The target was a high-potential iron-sulfur protein from Alteromonadaceae.

Target sequence: MSHADRRKFLKMSGGALIGLTFSGVALRANAQEKVSPSDADAKALEYAEKSPVEGSTCSNCMYIDGAEGDAYRPCKAFAGRLVNSNGYCKIWVKLPG

Starting antibody Fv, with VH and VL each numbered sequentially: VH: QVQLQQSGPELVRPGASVKMSCKASGYNFTYFYMHWVKQRPGQALEWIGMIEPLTGETTLNQKFRGKATLNVDKSSNTAYMQLSSLTSEDSAVYYCARLLPPIHYWGQGTTLTVSS VL: DIQMTQSPASLSASVGETVTITCRASENKRILLTWYQQKQGKSPQLLVYNANNLAEGVPSRFSGSGSGTQFSLKINSLQPEDFGGYFCQHDDYDYITFGGGTKLEVK

In silico complex, binder last:
Amino acid sequence: MSHADRRKFLKMSGGALIGLTFSGVALRANAQEKVSPSDADAKALEYAEKSPVEGSTCSNCMYIDGAEGDAYRPCKAFAGRLVNSNGYCKIWVKLPG
Amino acid sequence: QVQLQQSGPELVRPGASVKMSCKASGYNFTYFYMHWVKQRPGQALEWIGMIEPLTGETTLNQKFRGKATLNVDKSSNTAYMQLSSLTSEDSAVYYCARLLPPIHYWGQGTTLTVSS
Amino acid sequence: DIQMTQSPASLSASVGETVTITCRASENKRILLTWYQQKQGKSPQLLVYNANNLAEGVPSRFSGSGSGTQFSLKINSLQPEDFGGYFCQHDDYDYITFGGGTKLEVK
Repeated sequence: MSHADRRKFLKMSGGALIGLTFSGVALRANAQEKVSPSDADAKALEYAEKSPVEGSTCSNCMYIDGAEGDAYRPCKAFAGRLVNSNGYCKIWVKLPG
Repeated sequence: QVQLQQSGPELVRPGASVKMSCKASGYNFTYFYMHWVKQRPGQALEWIGMIEPLTGETTLNQKFRGKATLNVDKSSNTAYMQLSSLTSEDSAVYYCARLLPPIHYWGQGTTLTVSS
Repeated sequence: DIQMTQSPASLSASVGETVTITCRASENKRILLTWYQQKQGKSPQLLVYNANNLAEGVPSRFSGSGSGTQFSLKINSLQPEDFGGYFCQHDDYDYITFGGGTKLEVK
């Protein structure tokens, strides 16, 4: 299992599984909040919900997390808050492979 | 205007524990991971781990499991690291850092001296 | 289990010379490569992020390059203030690893 897969697995099955009555929403509340382009940190990174750069989007960025195909996905650059998969920011780096 | 202000130097005996702090200001504390880094005199930096301030979820370098414990107090925008079972090998400068480009912020460092 | 091999460990050079420092990753993985300068007794200072992006306020005589497993920091026309410590940093999403460092000294 790759290092990234192990991390994703741990987030999905962490200690909250002891209390299986807990909602996953409560465990990932911050990660479910969408980044607003007007947020101070989003402005600093020049985050846009639609990429102005052909071929470069959040969906193929090194910082992306979450499931491929989801319209909004967690981003490490925003501590797990959701970015638009078609978005872009100035620290974009191509995800290998 | 972003600042990471670390607690002052510590002089402790072997076998003790120490807790050091890193107070963040000038940004939304829960929006960024907080990292901890060790540097012994004249040596390379060693990553200890990171913590998500909103959730308290941590990721530690395996070398520091059982040695370091990371916590936050969201109401005071303060990250904490506790080091246990101290030995002379733990004598170092310890940094907290926000390591998201294009700008990194590092605390000024906390010097820990473990001495009989 | 990514290891970063930084070379050289020490380097002597004169003002006006051009020097290159390298970092090699043990595996070709998801790598966010960073270069720092560290003066003695000070916190690290960001020079280059994501392999080749110059941080704000860093002189243009600094440049980063590389991809995959091989990365370089080049300093053109060394100035007196450039002598000190240099480190690379790798971030593979889950872990951060630092290179062993390079001490750049005046000849």

All structures were generated by a model, and the effects on binding were predicted from them rather than measured.

## Round 1: VH Y31R

The first change put arginine in place of VH Tyr31, a CDR-H1 residue that lay against Asp41 and Arg81 of the target. The variant ranked better and became the baseline.

The arginine formed salt bridges with target Asp39 and Asp41, although it also brought its positive charge close to Arg81. The likely advantage was a side chain that could make polar bonds to this acidic patch, where the tyrosine had only rested against it.

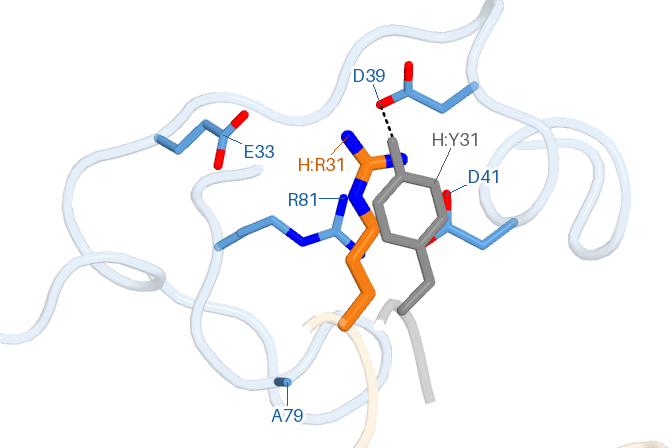
VH Y31R is shown with target Glu33, Asp39, Asp41, Ala79 and Arg81, with the old side chain gray, the new one orange and target residues blue, as in all the close-ups. Dashes in these pictures mark polar contacts in a single prediction; the text goes by what most predictions agree on, which may be fewer bonds.

## Round 2: VH P101T

VH Pro101 in CDR-H3, which only grazed target Leu45, Tyr63 and Ile91, was replaced by threonine. The predicted effect was strongly negative, and the proline stayed.

The variant could not be placed on the target with confidence, so there were no new contacts to interpret. Proline restricts the backbone, and its value here may have lain in shaping the loop more than in its own light contacts.

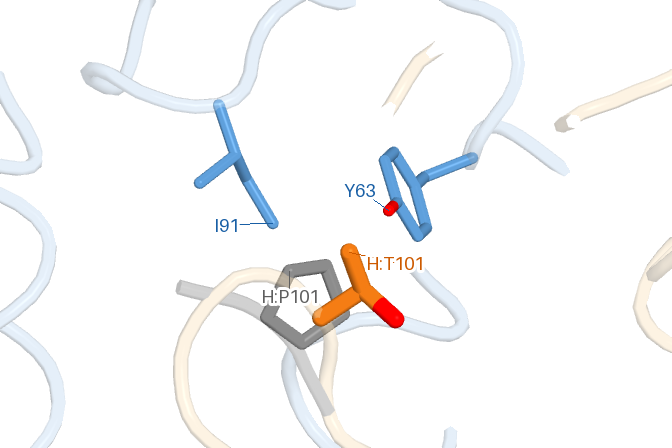
VH P101T is shown with target Tyr63 and Ile91, the variant laid onto the earlier design's pose.

## Round 3: VH L54R

In CDR-H2, VH Leu54 made only marginal contact with target Asn30. Changing it to arginine gave a predicted gain, and the change was carried forward.

The binding pose shifted, leaving the arginine in light contact with target Ala31, Gln32 and Glu33. Such faint contacts did not explain the gain, which may have come from the repositioning as a whole.

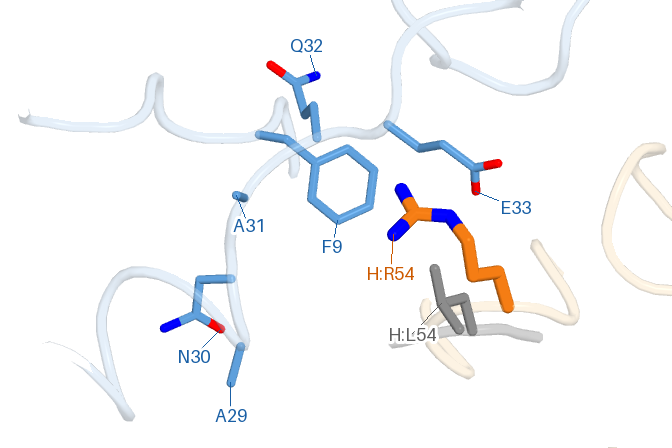
VH L54R is shown with target Phe9, Ala29, Asn30, Ala31, Gln32 and Glu33.

## Round 4: VL N50R

VL Asn50 in CDR-L2 hydrogen-bonded to target Tyr63 and the backbone of Ile91, and sat against Tyr63 and Val93. With arginine in its place, the design ranked far worse, so the baseline was kept.

No reliable pose emerged. Asparagine is short and neutral, and a long, charged side chain probably could not fit the same close, largely hydrophobic setting.

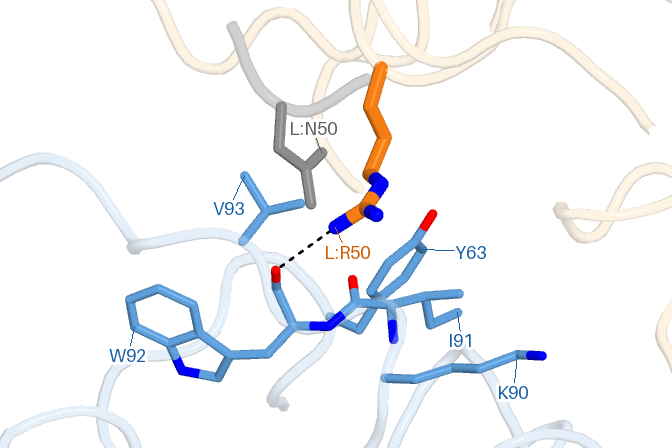
VL N50R is shown with target Tyr63, Lys90, Ile91, Trp92 and Val93.

## Round 5: VH F32Y/VL Y93L

This round combined two changes. VH Phe32 in CDR-H1, which touched target Asp41, became tyrosine. VL Tyr93 in CDR-L3, which contacted target Tyr63, Asp65 and Lys76 and hydrogen-bonded to Lys76 through its own backbone, became leucine. Predicted affinity was higher, and both changes entered the baseline.

VH Tyr32 still touched Asp41, while VL Leu93 gave up Asp65 but kept the other interactions. Elsewhere, VL Asp94 gained a salt bridge with target Lys76, and VH Leu100 came against Ile91. VL Arg30 lost its hydrogen bond to the target's Ile64 backbone and its contact with Leu95, and VL Asn50 lost its bond to Tyr63. The rearrangement may have been favorable on balance, but neither change could be credited alone.

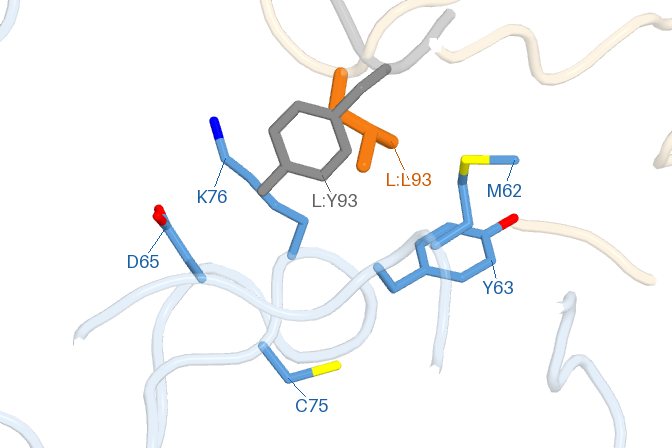
VL Y93L is shown with target Met62, Tyr63, Asp65, Cys75 and Lys76.

## Round 6: VL L32Y

Tyrosine was next tried at VL Leu32, a CDR-L1 residue nestled against target Met62, Tyr63 and Val93. The change was predicted to be very harmful and was dropped.

The model found no dependable placement for this variant. Leucine seemed to match the hydrophobic patch in size and shape, and a longer, rigid ring tipped with a hydroxyl probably crowded it.

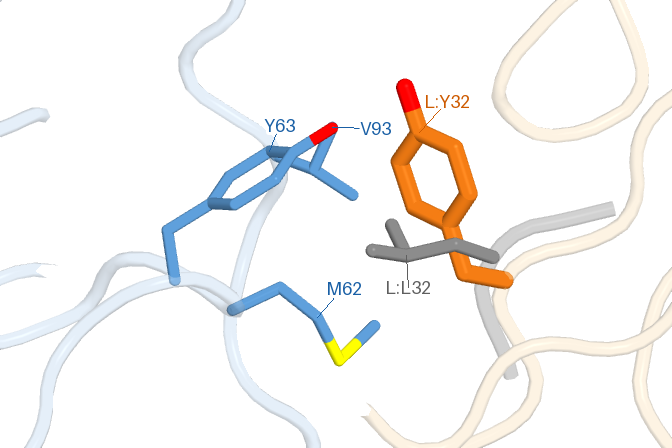
VL L32Y is shown with target Met62, Tyr63 and Val93, the variant laid onto the earlier design's pose.

## Round 7: VL I31V

The neighboring VL Ile31, which just brushed target Met62, was shortened to valine. The ranking was essentially unchanged, and the baseline kept isoleucine.

Valine brushed Met62 in the same way. The methyl group that was removed had apparently contributed little to the interface.

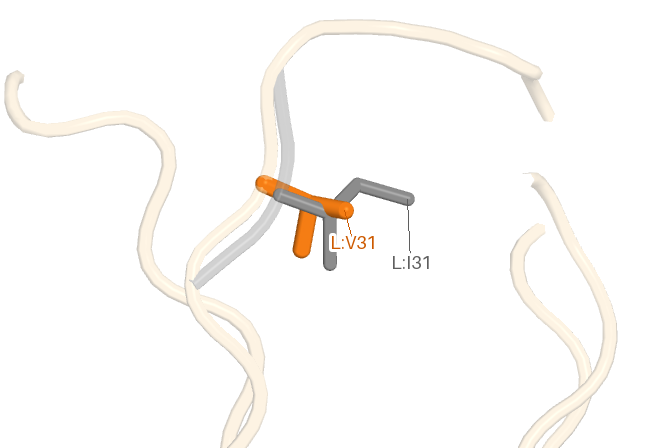
VL I31V is shown with no target residue close enough to be drawn.

## Round 8: VH R54W

In the baseline, VH Arg54 now hydrogen-bonded to the backbone of target Ala31. Its replacement by tryptophan was predicted to be harmless but no help, so arginine remained.

The tryptophan had no consistent contact with the target, while VL Asn50 regained its hydrogen bond to target Tyr63. Since an uncharged ring did about as well, the gain in round 3 probably did not depend on arginine's charge or on a particular bond.

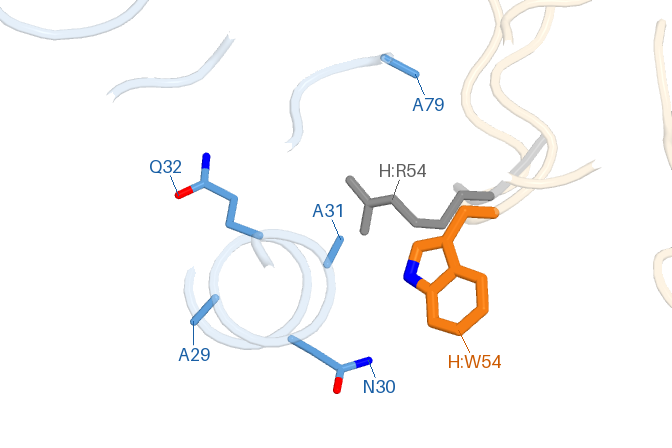
VH R54W is shown with target Ala29, Asn30, Ala31, Gln32 and Ala79.

## Round 9: VL D92T

VL Asp92 in CDR-L3, which had no lasting contact with the target, was changed to threonine. There was neither a predicted gain nor a loss, and the change was not kept.

Threonine did not engage the target either. Even within a binding loop, removing a charge can matter little when the side chain has no partner.

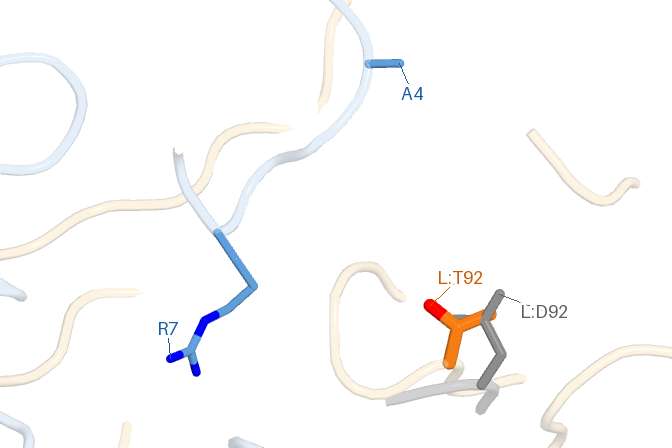
VL D92T is shown with target Ala4 and Arg7.

## Round 10: VH P101A

Alanine was substituted for VH Pro101, which in this baseline rested against target Ile91. The result was a large predicted loss, and proline was retained.

The pose shifted, and the alanine hardly reached Ile91. VH Leu100 also lost contact with that residue, and VL Arg30 lost a hydrogen bond to the backbone of target Met62. Alanine is too small to be a likely source of clashes, so these wider losses suggested that the proline held CDR-H3 in a shape that seated both chains.

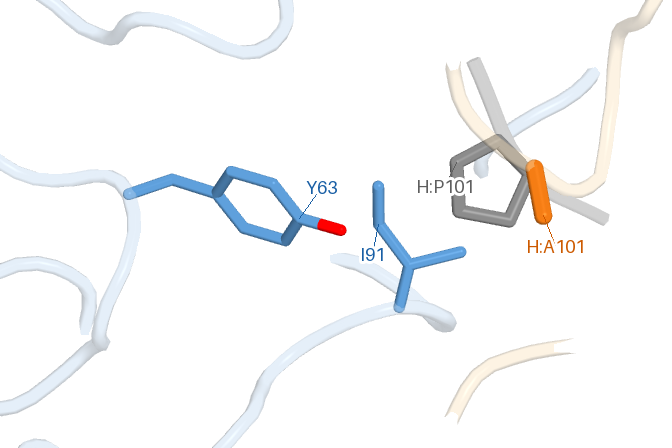
VH P101A is shown with target Tyr63 and Ile91.

## Round 11: VH L100F/VL N50Y

Two aromatic residues were introduced together. Phenylalanine replaced VH Leu100, which lay against target Ala77 and Ile91, and tyrosine replaced VL Asn50, which touched target Val93. This pair ranked far worse than the baseline and was discarded.

The antibody adopted a different pose, with VH Phe100 against target Leu45 and Ala77, and VL Tyr50 against Leu45 and Lys90. The added bulk may have prevented the original fit. Round 4 had also gone against a large residue at VL 50, but the blame here could not be assigned to either change.

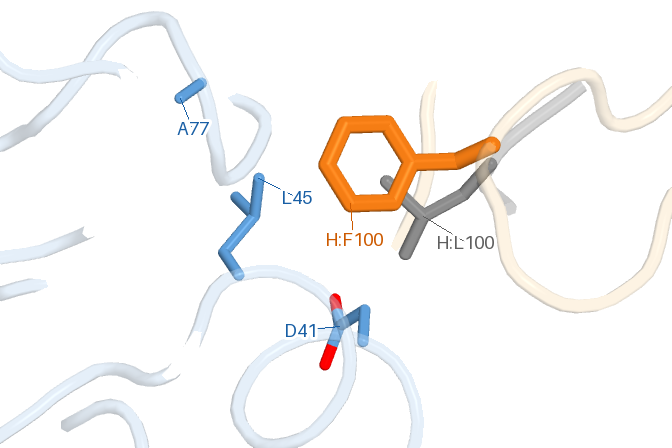
VH L100F is shown with target Asp41, Leu45 and Ala77, the old binder laid onto the new pose.

## Round 12: VH E52N

VH Glu52 in CDR-H2, which rested against target Ala79, was changed to asparagine. The predicted effect was positive, making this variant the new baseline.

The asparagine hydrogen-bonded to the backbone of Ala79. VH Arg54 also gained a bond to that backbone, while coming near the like charge of target Arg81, and VL Leu93 picked up contact with target Met62. An amide can donate a hydrogen bond, which a charged carboxylate cannot, and the shorter, neutral side chain probably suited this uncharged spot better.

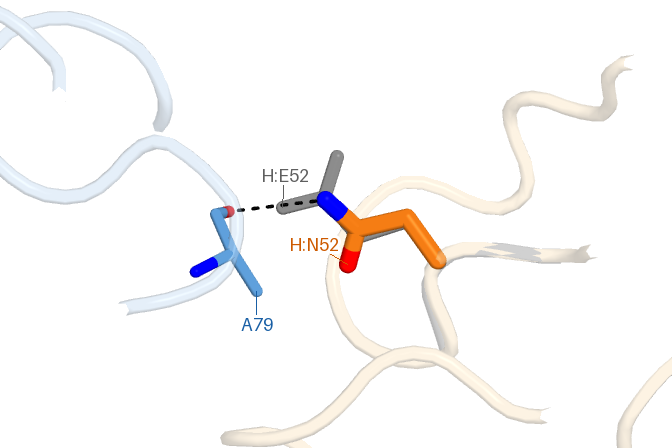
VH E52N is shown with target Ala79.

## Round 13: VL R30G

VL Arg30 in CDR-L1, by now only resting against target Met62, was reduced to glycine. Predicted affinity stayed about level, and the baseline stood.

Glycine made glancing contact with target Met62 and Pro96. VL Ile31 gained a contact with target Val93, while VL Asn50 lost one. That the whole side chain could go suggested it was adding little.

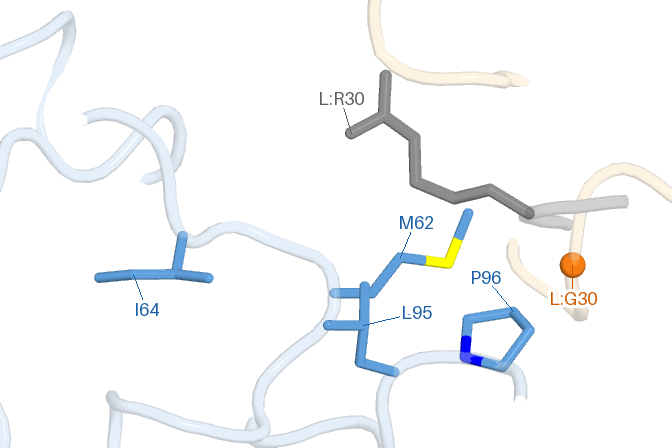
VL R30G is shown with target Met62, Ile64, Leu95 and Pro96.

## Round 14: VL R30Y

The same VL Arg30, beside target Met62, was then changed to tyrosine. This variant ranked about the same as the baseline and was not adopted.

The ring lay against target Pro96 instead, and VL Leu93 lost its backbone hydrogen bond to target Lys76. With arginine, glycine and tyrosine all comparable, VL 30 appeared to be a permissive position at the rim of the interface.

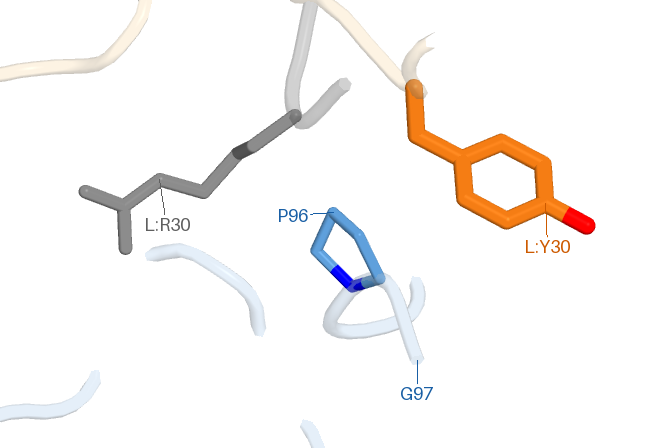
VL R30Y is shown with target Pro96 and Gly97, the old binder laid onto the new pose.

## Round 15: VH R31N

VH Arg31, which formed salt bridges with target Asp39 and Asp41 and lay against the like-charged Arg81, was replaced by asparagine. The predicted effect was neutral, so arginine stayed.

The asparagine hydrogen-bonded to Asp41 and still touched Arg81. Meanwhile, VH Arg54 traded its bond to the target's Ala79 backbone for a salt bridge with Glu33. A positive charge at VH 31 thus seemed optional. A neutral hydrogen bond, relief from repulsion by Arg81 and the new salt bridge nearby may together have made up for its loss.

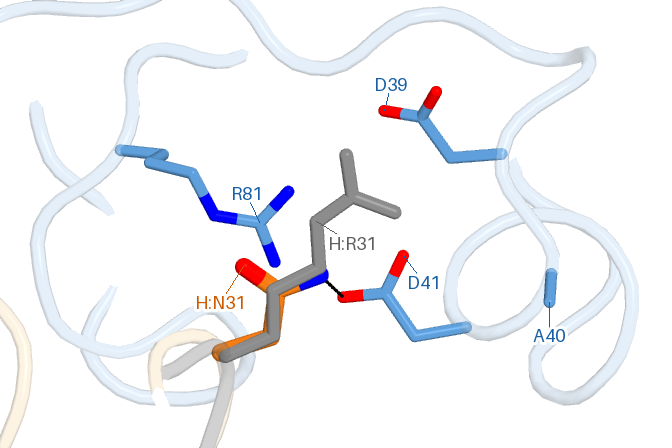
VH R31N is shown with target Asp39, Ala40, Asp41 and Arg81.

## Round 16: VL L93M

Methionine was tried at VL Leu93, which contacted target Met62, Tyr63 and Lys76 and bonded to Lys76 through its backbone. The swap was predicted to make little difference, and leucine was kept.

Methionine reproduced all of these interactions. The site apparently accepted either medium-sized hydrophobic side chain, and the backbone hydrogen bond required neither in particular.

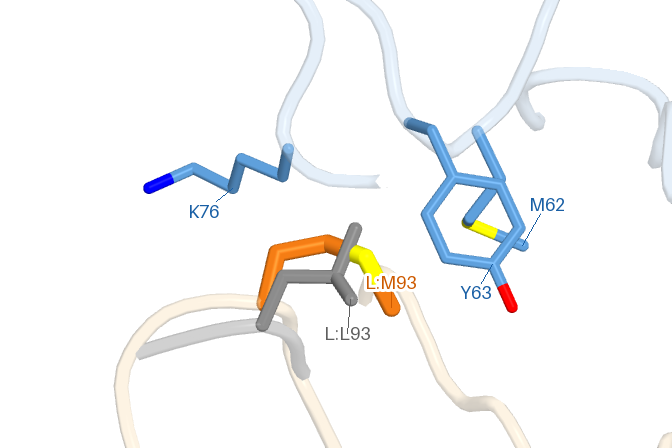
VL L93M is shown with target Met62, Tyr63 and Lys76.

## Round 17: VL L32G

VL Leu32, still set against target Met62, Tyr63 and Val93, was changed to glycine. Predicted affinity was lower, and the leucine remained.

Only a faint contact with Met62 survived at this position. VL Leu93 also lost touch with Met62, although VL Asn50 recovered its hydrogen bond to target Tyr63. Taken with round 6, this suggested that the patch needed filling, but that leaving a gap cost less than forcing in a ring.

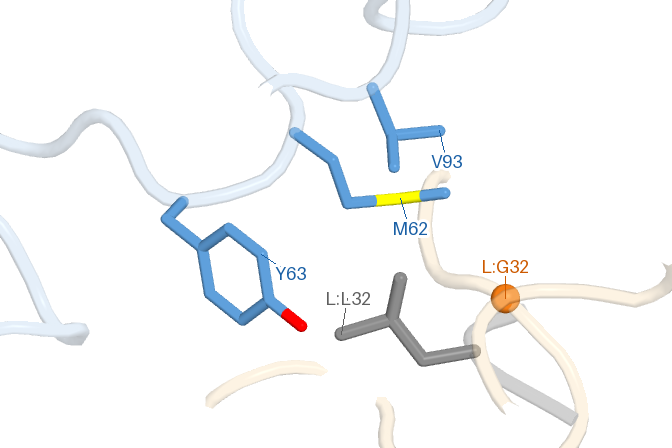
VL L32G is shown with target Met62, Tyr63 and Val93.

## Round 18: VH P101I

Isoleucine was put in place of VH Pro101, which in this baseline lightly touched target Leu45, Tyr63 and Ile91. The design ranked far worse, and the change was rejected.

Isoleucine made fuller contact with Tyr63 and Ile91, yet the adjacent VH Pro102 lost its contact with target Lys90. Polar, small and larger hydrophobic replacements had now all brought large predicted losses, pointing to proline's backbone geometry as the likely requirement.

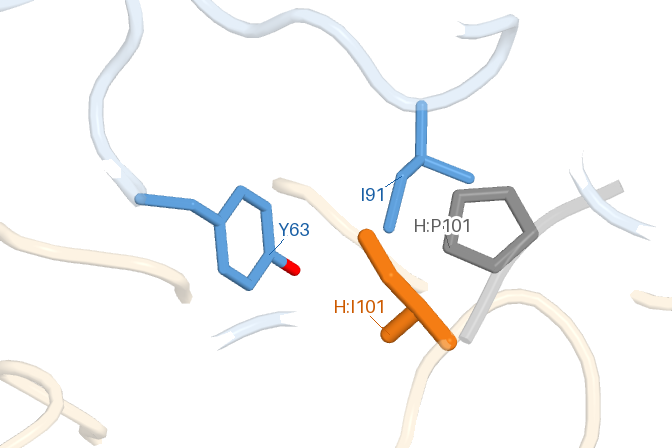
VH P101I is shown with target Tyr63 and Ile91.

## The final design

The best design overall was the baseline from round 12, carrying VH Y31R/F32Y/E52N/L54R and VL Y93L. It ranked far better than the starting antibody, and its interface was modelled with confidence.

Final sequence: VH: QVQLQQSGPELVRPGASVKMSCKASGYNFTRYYMHWVKQRPGQALEWIGMINPRTGETTLNQKFRGKATLNVDKSSNTAYMQLSSLTSEDSAVYYCARLLPPIHYWGQGTTLTVSS VL: DIQMTQSPASLSASVGETVTITCRASENKRILLTWYQQKQGKSPQLLVYNANNLAEGVPSRFSGSGSGTQFSLKINSLQPEDFGGYFCQHDDLDYITFGGGTKLEVK

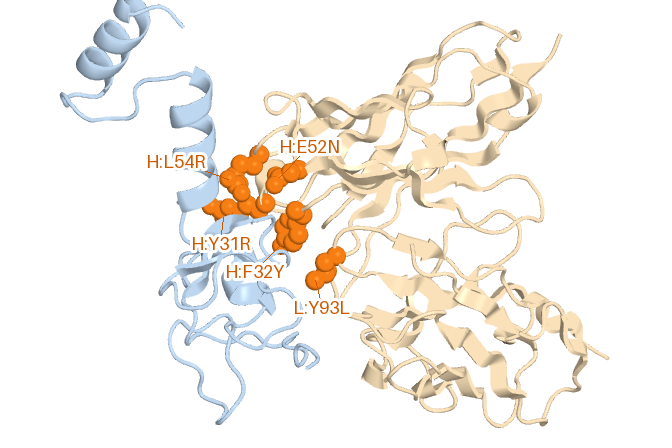
The whole final complex is shown with the target pale blue, the antibody pale orange and the side chains that differ from the start as orange spheres.

## What the predictions favored

The predictions favored a close fit to the target's hydrophobic surface around Met62, Tyr63, Ile91 and Val93. That meant leucine at VL 32, proline at VH 101 and a compact residue such as asparagine at VL 50. VH Leu100 covered target Ala77 and Ile91, while leucine or methionine served equally at VL 93, next to target Met62, Tyr63 and Lys76.

Around this core, they favored well-matched polar groups: arginine or asparagine at VH 31 facing target Asp41, and asparagine rather than glutamate at VH 52 for the Ala79 backbone. VH Tyr33 against target Lys76 and Ala79, VH Pro102 against Lys90 and the VL Asp94 salt bridge to Lys76 also belonged to the modelled interface, though none was varied. VH 54 accepted arginine or tryptophan, and VL 30, 31 and 92 tolerated the changes tried.

The changes to avoid, by these predictions, were replacing VH Pro101, swapping VL Leu32 for tyrosine or glycine, putting arginine at VL 50, and introducing aromatic rings at VH 100 and VL 50 together.